Designing a nanobody against a DUF2935 domain-containing protein

The target is a DUF2935 domain-containing protein from a Clostridiaceae bacterium.

Target sequence: MQYFYGDKMLLRALDETEFWKLQEAEHTIVIRQIVPDLEDEYVNQLQNYEQTFSQTRAAAARYMEAALMSGVQPGSQLERQIMQFLNICVRQSRDFIAFLNMISVQSAAVRDNPVAVTVVDHIRRESEYYVEIITAVMQFEQRA

Starting nanobody, numbered sequentially along the chain: EVQLVESGGGLVQAGGSLRLSCVASGIDFDFFSMAWYRQPPGNERDWVATINNGYASYADSVKGRFTVSRDNAKNTLYLQMNSLEPEDTATYYCWDLYNQIWGQGTLVTVSS

This is the structural model for those sequences.
Amino acid sequence: MQYFYGDKMLLRALDETEFWKLQEAEHTIVIRQIVPDLEDEYVNQLQNYEQTFSQTRAAAARYMEAALMSGVQPGSQLERQIMQFLNICVRQSRDFIAFLNMISVQSAAVRDNPVAVTVVDHIRRESEYYVEIITAVMQFEQRA
Amino acid sequence: EVQLVESGGGLVQAGGSLRLSCVASGIDFDFFSMAWYRQPPGNERDWVATINNGYASYADSVKGRFTVSRDNAKNTLYLQMNSLEPEDTATYYCWDLYNQIWGQGTLVTVSS
Repeated sequence: MQYFYGDKMLLRALDETEFWKLQEAEHTIVIRQIVPDLEDEYVNQLQNYEQTFSQTRAAAARYMEAALMSGVQPGSQLERQIMQFLNICVRQSRDFIAFLNMISVQSAAVRDNPVAVTVVDHIRRESEYYVEIITAVMQFEQRA
Repeated sequence: EVQLVESGGGLVQAGGSLRLSCVASGIDFDFFSMAWYRQPPGNERDWVATINNGYASYADSVKGRFTVSRDNAKNTLYLQMNSLEPEDTATYYCWDLYNQIWGQGTLVTVSS
């Protein structure tokens, strides 16, 4: 009975990852649209983030398909690959959170635009929520 | 402790090339944004290039001449600078976004 919750939690984490990596990719576009005078270095970094998140979303979908086809056995190679992938996904979002914090302080275009400040802060909190969810799943899986 | 150490700067004639290195310790390079900035004498620090998970971007002033890359096995970020111009004279800094850490810089001087 308890053995099945482990693989269901990883499937849930992959599903959350697919959803939130799409959201993070779209958030990079939203920031560029609401801050039309955003400094070139930040525009270019957001475009890099968009590509990274889009590829990660596709990888999450492929891991989900593999997990559904074969199941995820405790101790298996697939389980290790998914755990490594989820760790990568968390690190990507933490890096993005650091970026959002940085532009809120260092970008004049963001600082001087109250709408941008509010939206960037909201986006940051959503990425923090994703990190919290996946970190909790990974901690649970390591105890099982 | 997180540290970044740049090297490879020096004096070069216009049209020449240099490769800068930034060796990182205590950082996981695989998944963090790293960047090169430069500070020309008497001026503010300018962005040069960024790399995130294999995607690179460049300031317009260096596109086509500079290439950023990294070697995760050596925890090293590189900046290959070709077709150097006197306007490229600056102290070059590597930057780790996540830890918000600068290196100490390496001076590049391009003579006419």

Every structure and outcome here is a computed prediction, and none rests on a binding measurement.

Problem: The starting nanobody is the baseline. What happens when a candidate combines F31E in CDR1 with S57L in CDR2?

Solution: Computed binding goes down sharply. In the baseline, F31 packs against target I88 and R91, while S57 rests on target N44 and hydrogen-bonds to N48. Glutamate removes a hydrophobic ring and leucine removes a hydroxyl, so either could be costly. The candidate has no reliable pose to distinguish them, and the baseline stays.

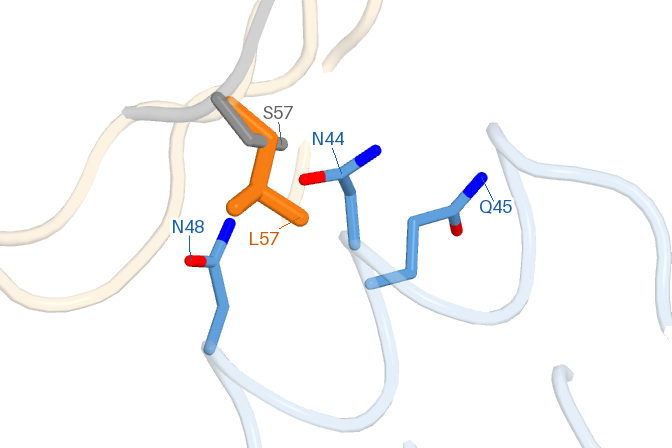
S57L, laid onto the earlier pose near target N44, Q45 and N48, with the old side chain gray, the new one orange and target residues blue. Here and below, any dashes link polar atoms that lie close in one sampled model; the text follows the consensus of the predictions, so the two can differ.

Problem: How does G54E, in CDR2, compare with the baseline?

Solution: It is expected to enhance affinity. Glycine makes no steady contact, whereas glutamate reaches target Q55, whose amide can donate a hydrogen bond to a carboxylate. That bond appears to outweigh the loss of packing between binder L97 and target A98. G54E joins the baseline.

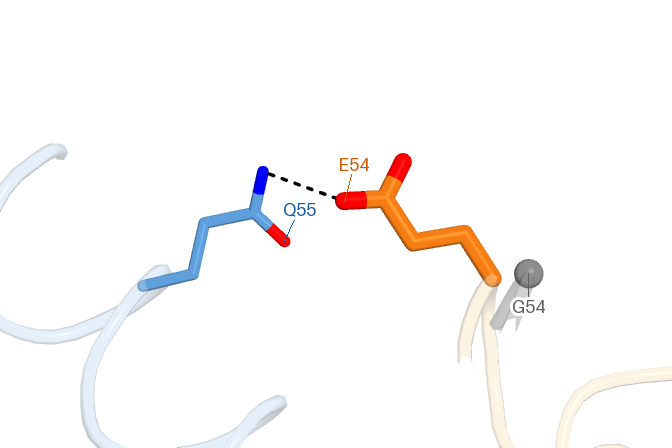
G54E beside target Q55.

Problem: What does L97Y do in CDR3?

Solution: The swap is predicted to be deleterious. Tyrosine keeps leucine's packing on target F99 and M102 and also reaches Q45, so lost contacts do not explain the result. The larger, stiffer ring may fit less comfortably. L97 stays.

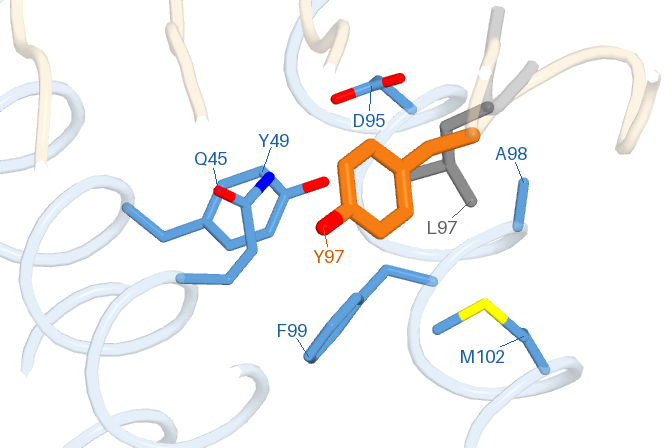
L97Y among target Q45, Y49, D95, A98, F99 and M102.

Problem: E54R reverses a charge in CDR2. How does this candidate fare?

Solution: It is expected to reduce affinity greatly. Arginine still hydrogen-bonds to target Q55 and packs on it too, while binder F31 regains contact with target R91. However, binder S33 and the Y55 backbone lose hydrogen bonds to target Y49 and N48, and binder N53 leaves target T52. The long, positive side chain seems to unsettle the surrounding interface, so E54 is kept.

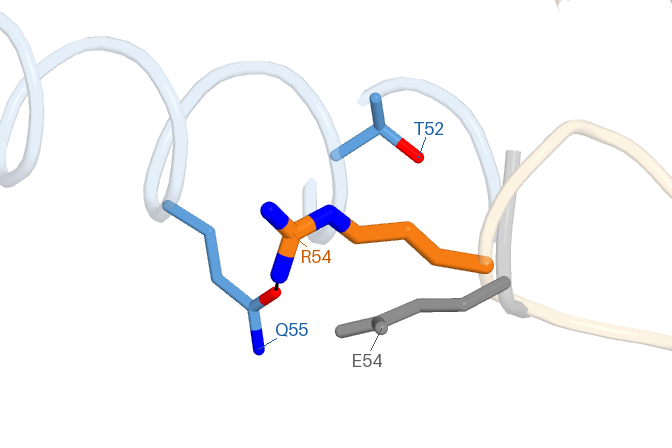
E54R near target T52 and Q55.

Problem: What follows from N53I, also in CDR2?

Solution: Computed binding goes down. Asparagine packs on target T52, but isoleucine only grazes Q92. Binder F31 takes over from F32 against target R91, and the hydrogen bonds from binder E54 to target Q55 and from binder S33 to target Y49 disappear. A branched, hydrophobic residue may sit poorly beside this polar surface. The baseline is unchanged.

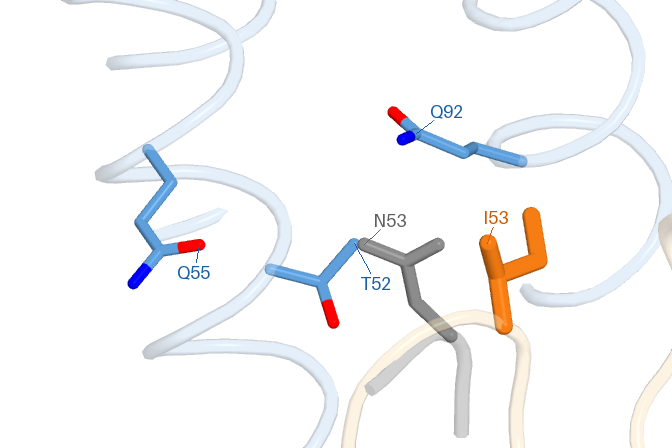
N53I with target T52, Q55 and Q92.

Problem: A candidate pairs F32Y in CDR1 with L97N in CDR3. What is the effect?

Solution: The pair is predicted to boost binding. Y32 keeps the ring contact with target R91 but leaves D95. N97 gives up leucine's contact with target M102, stays against F99, and hydrogen-bonds to Y49 and to both the side chain and backbone of D95. Binder S33 loses its bond to target Y49. An amide, able to donate and accept, plausibly suits this partly polar site, though this candidate cannot divide the credit. Both swaps enter the baseline.

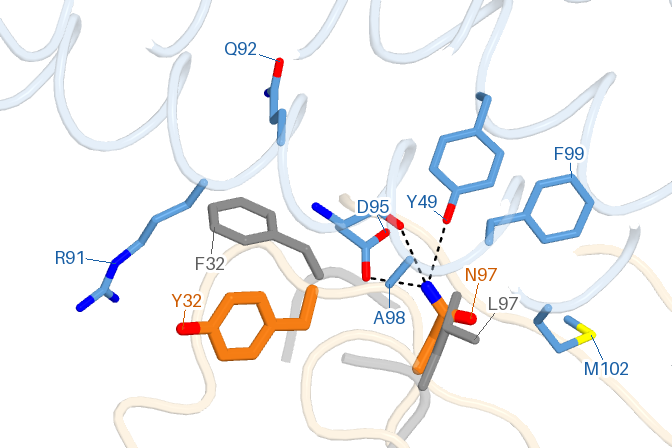
L97N and F32Y with target Y49, R91, Q92, D95, A98, F99 and M102.

Problem: How does the new baseline respond to F31T in CDR1 plus N52A in CDR2?

Solution: Together they are predicted to diminish binding. T31 trades the ring's packing on target I88 for R91 and Q92. N52 packs on target Y49 and makes a backbone hydrogen bond to T52, whereas alanine merely brushes N48 and T52. Binder S33 gains a bond to target D95, but the binder Y55 backbone loses one to N48. Either smaller residue could loosen the fit, and neither is kept.

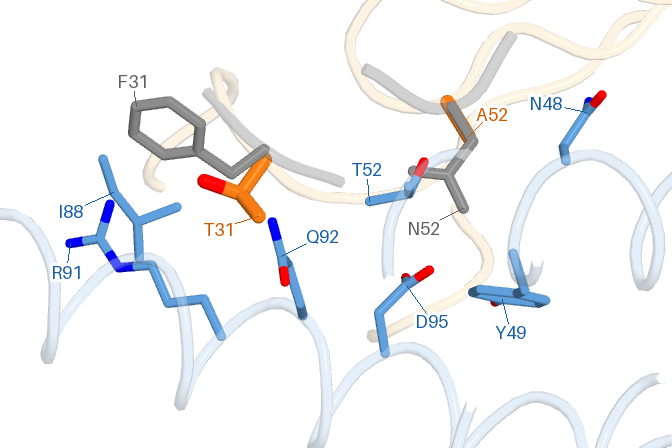
F31T and N52A with target N48, Y49, T52, I88, R91, Q92 and D95.

Problem: What if the same positions grow, through F31W and N52Q?

Solution: This candidate is expected to reduce affinity. W31 packs on target I88 as phenylalanine does. Q52 packs on target N48 and Y49 but lacks the backbone bond to T52. Binder S33 and Y55 gain hydrogen bonds to target D95 and Q55, while binder N53 and the Y55 backbone lose theirs to Q55 and N48. Glutamine's extra length may shift the loop, although tryptophan could also contribute. F31 and N52 remain.

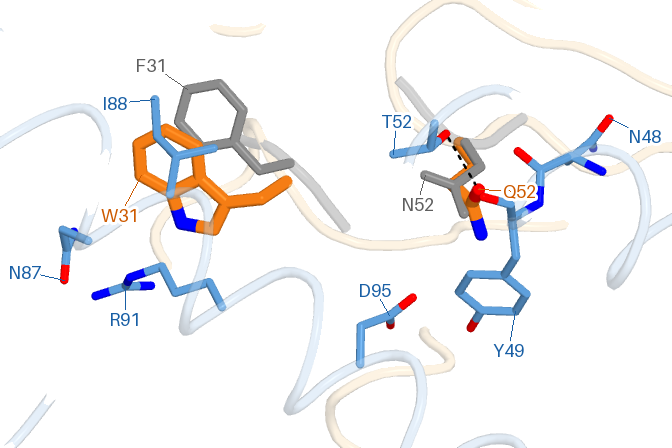
N52Q and F31W with target N48, Y49, T52, N87, I88, R91 and D95.

Problem: What is the consequence of Y55V in CDR2?

Solution: Computed binding goes down. Tyrosine lies across target N48, Q51, T52 and Q55. Valine keeps the backbone bond to N48 but covers only N48 and Q51. Binder N53 and E54 also lose their bonds to target Q55, and N53 leaves T52, despite new bonds from binder S33 to target Y49 and D95. The broad ring probably helps seat the whole loop, and it is retained.

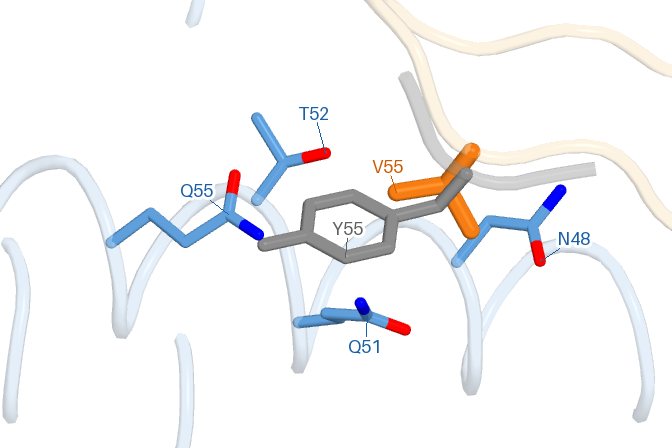
Y55V against target N48, Q51, T52 and Q55.

Problem: How does a candidate with E54F in CDR2 and N97D in CDR3 perform?

Solution: It is predicted to be strongly deleterious. No trustworthy pose emerges, so any explanation rests on the baseline. Phenylalanine cannot make E54's hydrogen bond to target Q55. Aspartate lacks the amide donor of N97 and would put a negative charge beside target D95. Either or both could be responsible, and both are dropped.

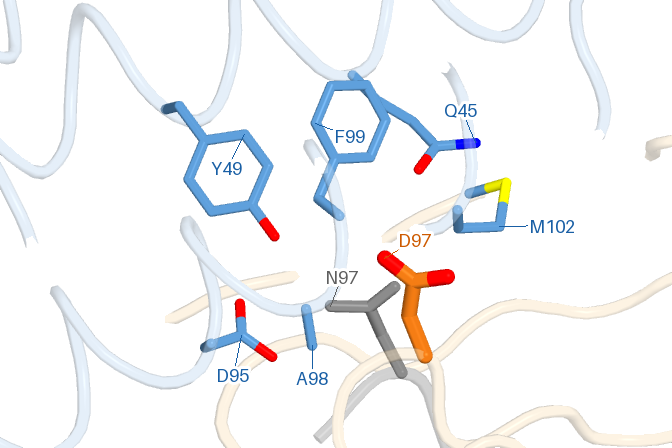
N97D, laid onto the earlier pose among target Q45, Y49, D95, A98, F99 and M102.

Problem: What do N53G and A56T do together in CDR2?

Solution: The combination is predicted to be beneficial. Glycine gives up asparagine's hydrogen bond to target Q55 and most of its packing on T52, while T56, like alanine, only skims target N48. Binder Y98 gains packing on target R91, and the binder Y55 backbone loses its bond to N48. These contacts do not readily explain the gain, which may come from a more comfortable loop shape. Both swaps are carried forward.

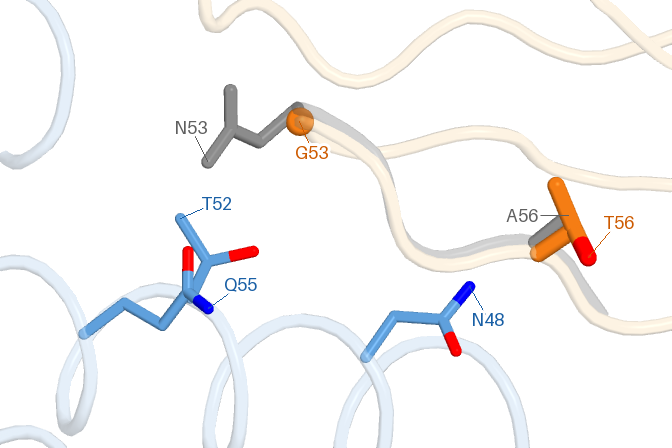
N53G and A56T near target N48, T52 and Q55.

Problem: How does Y55G, in CDR2, compare with this baseline?

Solution: Computed binding goes down steeply. Tyrosine's packing across target N48, Q51, T52 and Q55 dwindles to a faint touch on N48, and the binder Y98 backbone loses its bond to target D95. New contacts from binder S33 to target Y49 and D95, and from binder N52 to N48, do not compensate. As with valine, reduced coverage of the helix is the likely cause. Y55 stays.

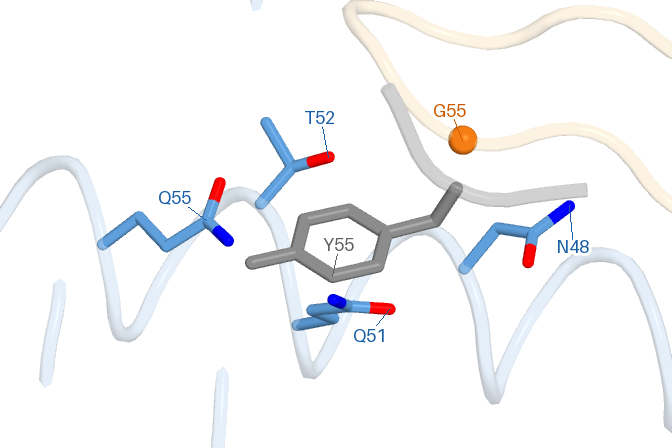
Y55G beside target N48, Q51, T52 and Q55.

Problem: What comes of Q100M in CDR3?

Solution: The swap is expected to reduce affinity substantially. Glutamine makes only glancing contact with target A98 and M102, and methionine only brushes N101, but the nanobody now adopts a different pose. Such light contacts do not explain so large a change. Q100 may help shape CDR3, and it is kept.

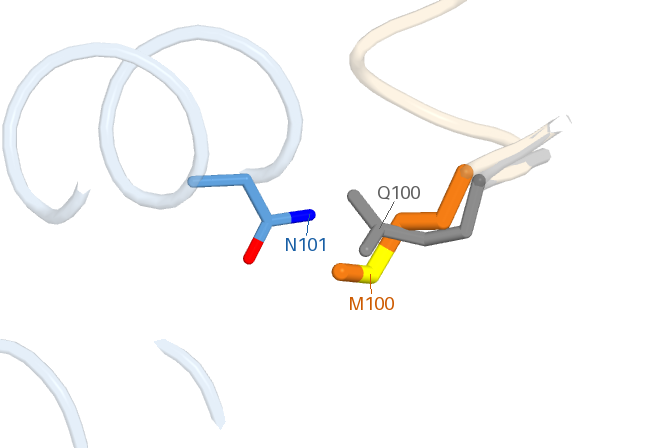
Q100M near target N101, with the old binder laid onto the new pose.

Problem: A candidate carries S33D in CDR1 and Y98T in CDR3. What results?

Solution: These swaps are predicted to diminish binding severely, and no dependable pose is found. In the baseline, both residues make backbone hydrogen bonds to target D95, and Y98 also packs along target R91, R94 and D95. Aspartate could repel D95, while threonine is too short to replace the ring. Their effects cannot be separated, and the baseline stands.

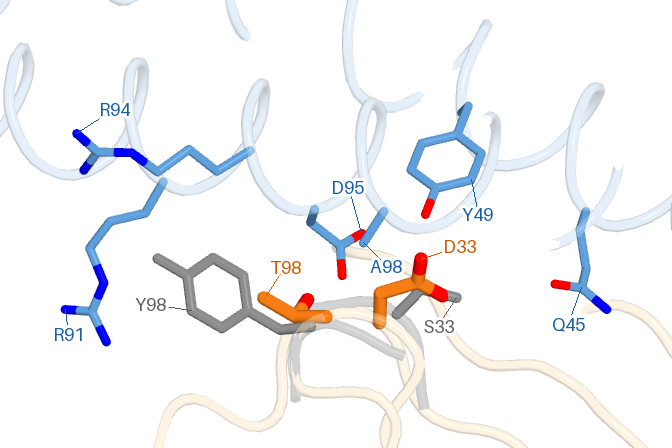
Y98T and S33D, laid onto the earlier pose near target Q45, Y49, R91, R94, D95 and A98.

Problem: What happens when N97L restores the original CDR3 leucine?

Solution: The reversal is predicted to be deleterious. Leucine packs on target F99 and M102 but cannot make asparagine's bonds to Y49 and D95. Binder S33 picks up those partners, yet binder N52 trades target Y49 and T52 for N48, and binder Y98 leaves target R91. This single swap shows that N97 matters in its own right here, probably through its hydrogen bonds. It remains.

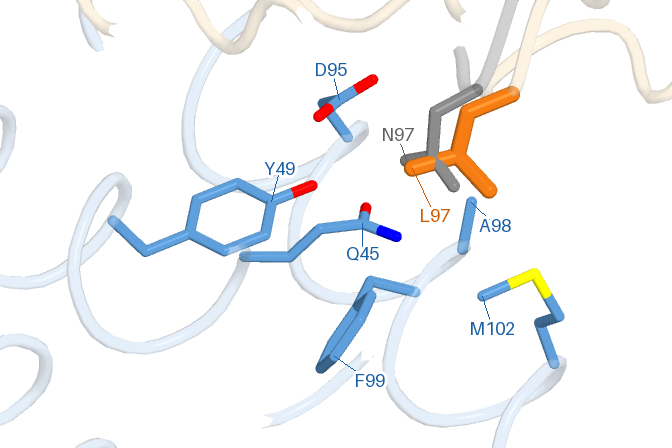
N97L among target Q45, Y49, D95, A98, F99 and M102.

Problem: What is the effect of Y32A in CDR1 with Y55W in CDR2?

Solution: The pair is predicted to be neutral. Tryptophan covers target N48, Q51, T52 and Q55 just as tyrosine does. A32 loses the packing on target R91 and hardly reaches D95, and binder N52 loses its backbone bond to target T52. Both swaps may be tolerated, or one may offset the other. The baseline is retained.

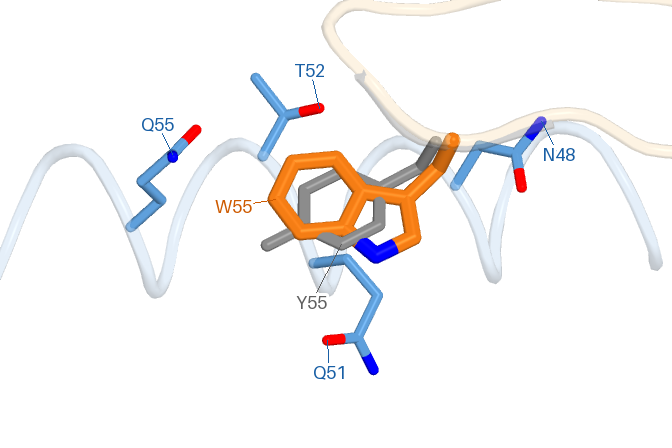
Y55W against target N48, Q51, T52 and Q55.

Problem: How does CDR2 take G53Y together with S57Y?

Solution: Computed binding goes down by a wide margin. Y53 packs on target I88, where glycine only grazes T52. Y57 gives up serine's contact with target N44, packs on N48 and Q51, and hydrogen-bonds to T52 and the N48 backbone. Meanwhile binder T50 leaves target Q45, and binder N52 loses Y49 and its backbone bond to T52. The added bulk appears to displace the loop, and neither swap is kept.

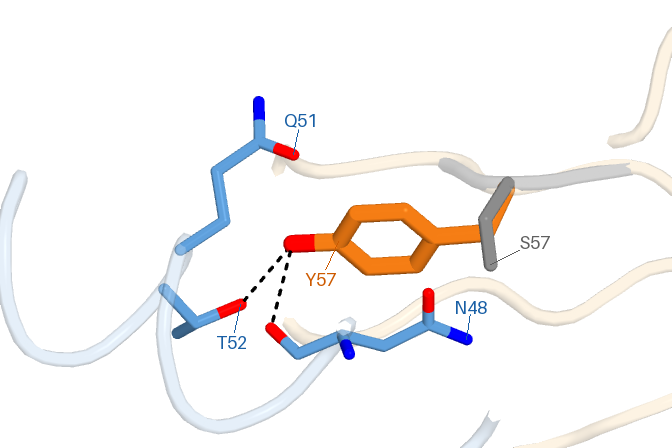
S57Y with target N48, Q51 and T52, the old binder laid onto the new pose.

Problem: What do Y32W in CDR1 and Y98F in CDR3 achieve?

Solution: They are expected to reduce affinity. W32 loses tyrosine's packing on target R91 and only skims Q92 and D95. F98 preserves the packing on target R91, R94 and D95 and the backbone bond to D95. The visible change is at binder position 32, but alanine also loses R91 in a neutral pair, so the cause is uncertain. The baseline holds.

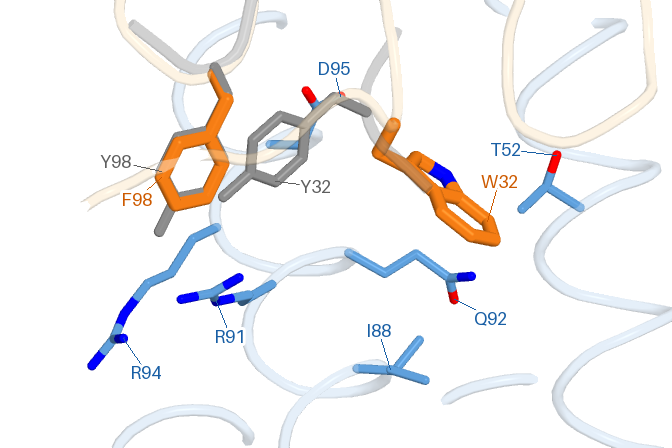
Y98F and Y32W with target T52, I88, R91, Q92, R94 and D95.

The best design overall carries F32Y, N53G, G54E, A56T and L97N. It has a confidently modelled interface and is predicted to bind far better than the starting nanobody.

Final sequence: EVQLVESGGGLVQAGGSLRLSCVASGIDFDFYSMAWYRQPPGNERDWVATINGEYTSYADSVKGRFTVSRDNAKNTLYLQMNSLEPEDTATYYCWDNYNQIWGQGTLVTVSS

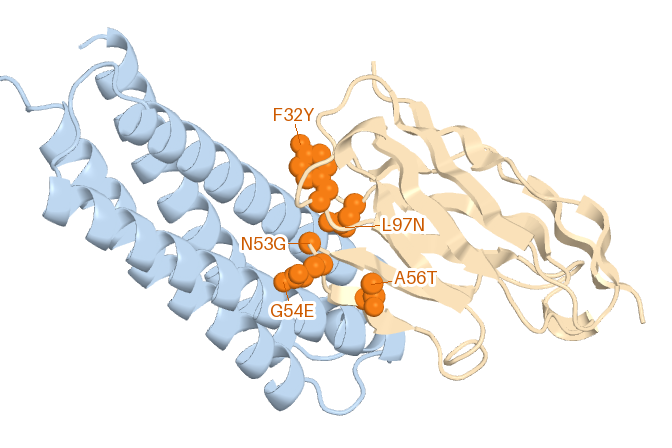
The final complex, with the target pale blue, the binder pale orange and side chains that differ from the start as orange spheres.

Against this helical, largely polar site, the predictions favor a broad aromatic at binder position 55, spanning target N48, Q51, T52 and Q55, with glutamate at 54 bonding to Q55. They favor asparagine at binder position 97, bonding to target Y49 and D95 while resting on F99.

The preferred model also keeps binder Y98 along target R91, R94 and D95, F31 on target I88, and S33 bonded through its backbone to D95. Binder N52 holds target Y49 and T52, and binder S57 holds N44 and N48. The evidence for these comes from paired swaps and is less direct. Further support comes from binder D28's salt bridge to target R91, framework Y37 and W47 against target E41, and binder T50 on target Q45, none of which is tested.

In the binder, the predictions argue against shrinking position 55, placing arginine at 54, using leucine or tyrosine at 97, and swapping Q100 for methionine. More tentatively, they disfavor bulk at 53 and 57 and acidic residues facing target D95. Extra contacts are favored only when the surrounding interface stays seated.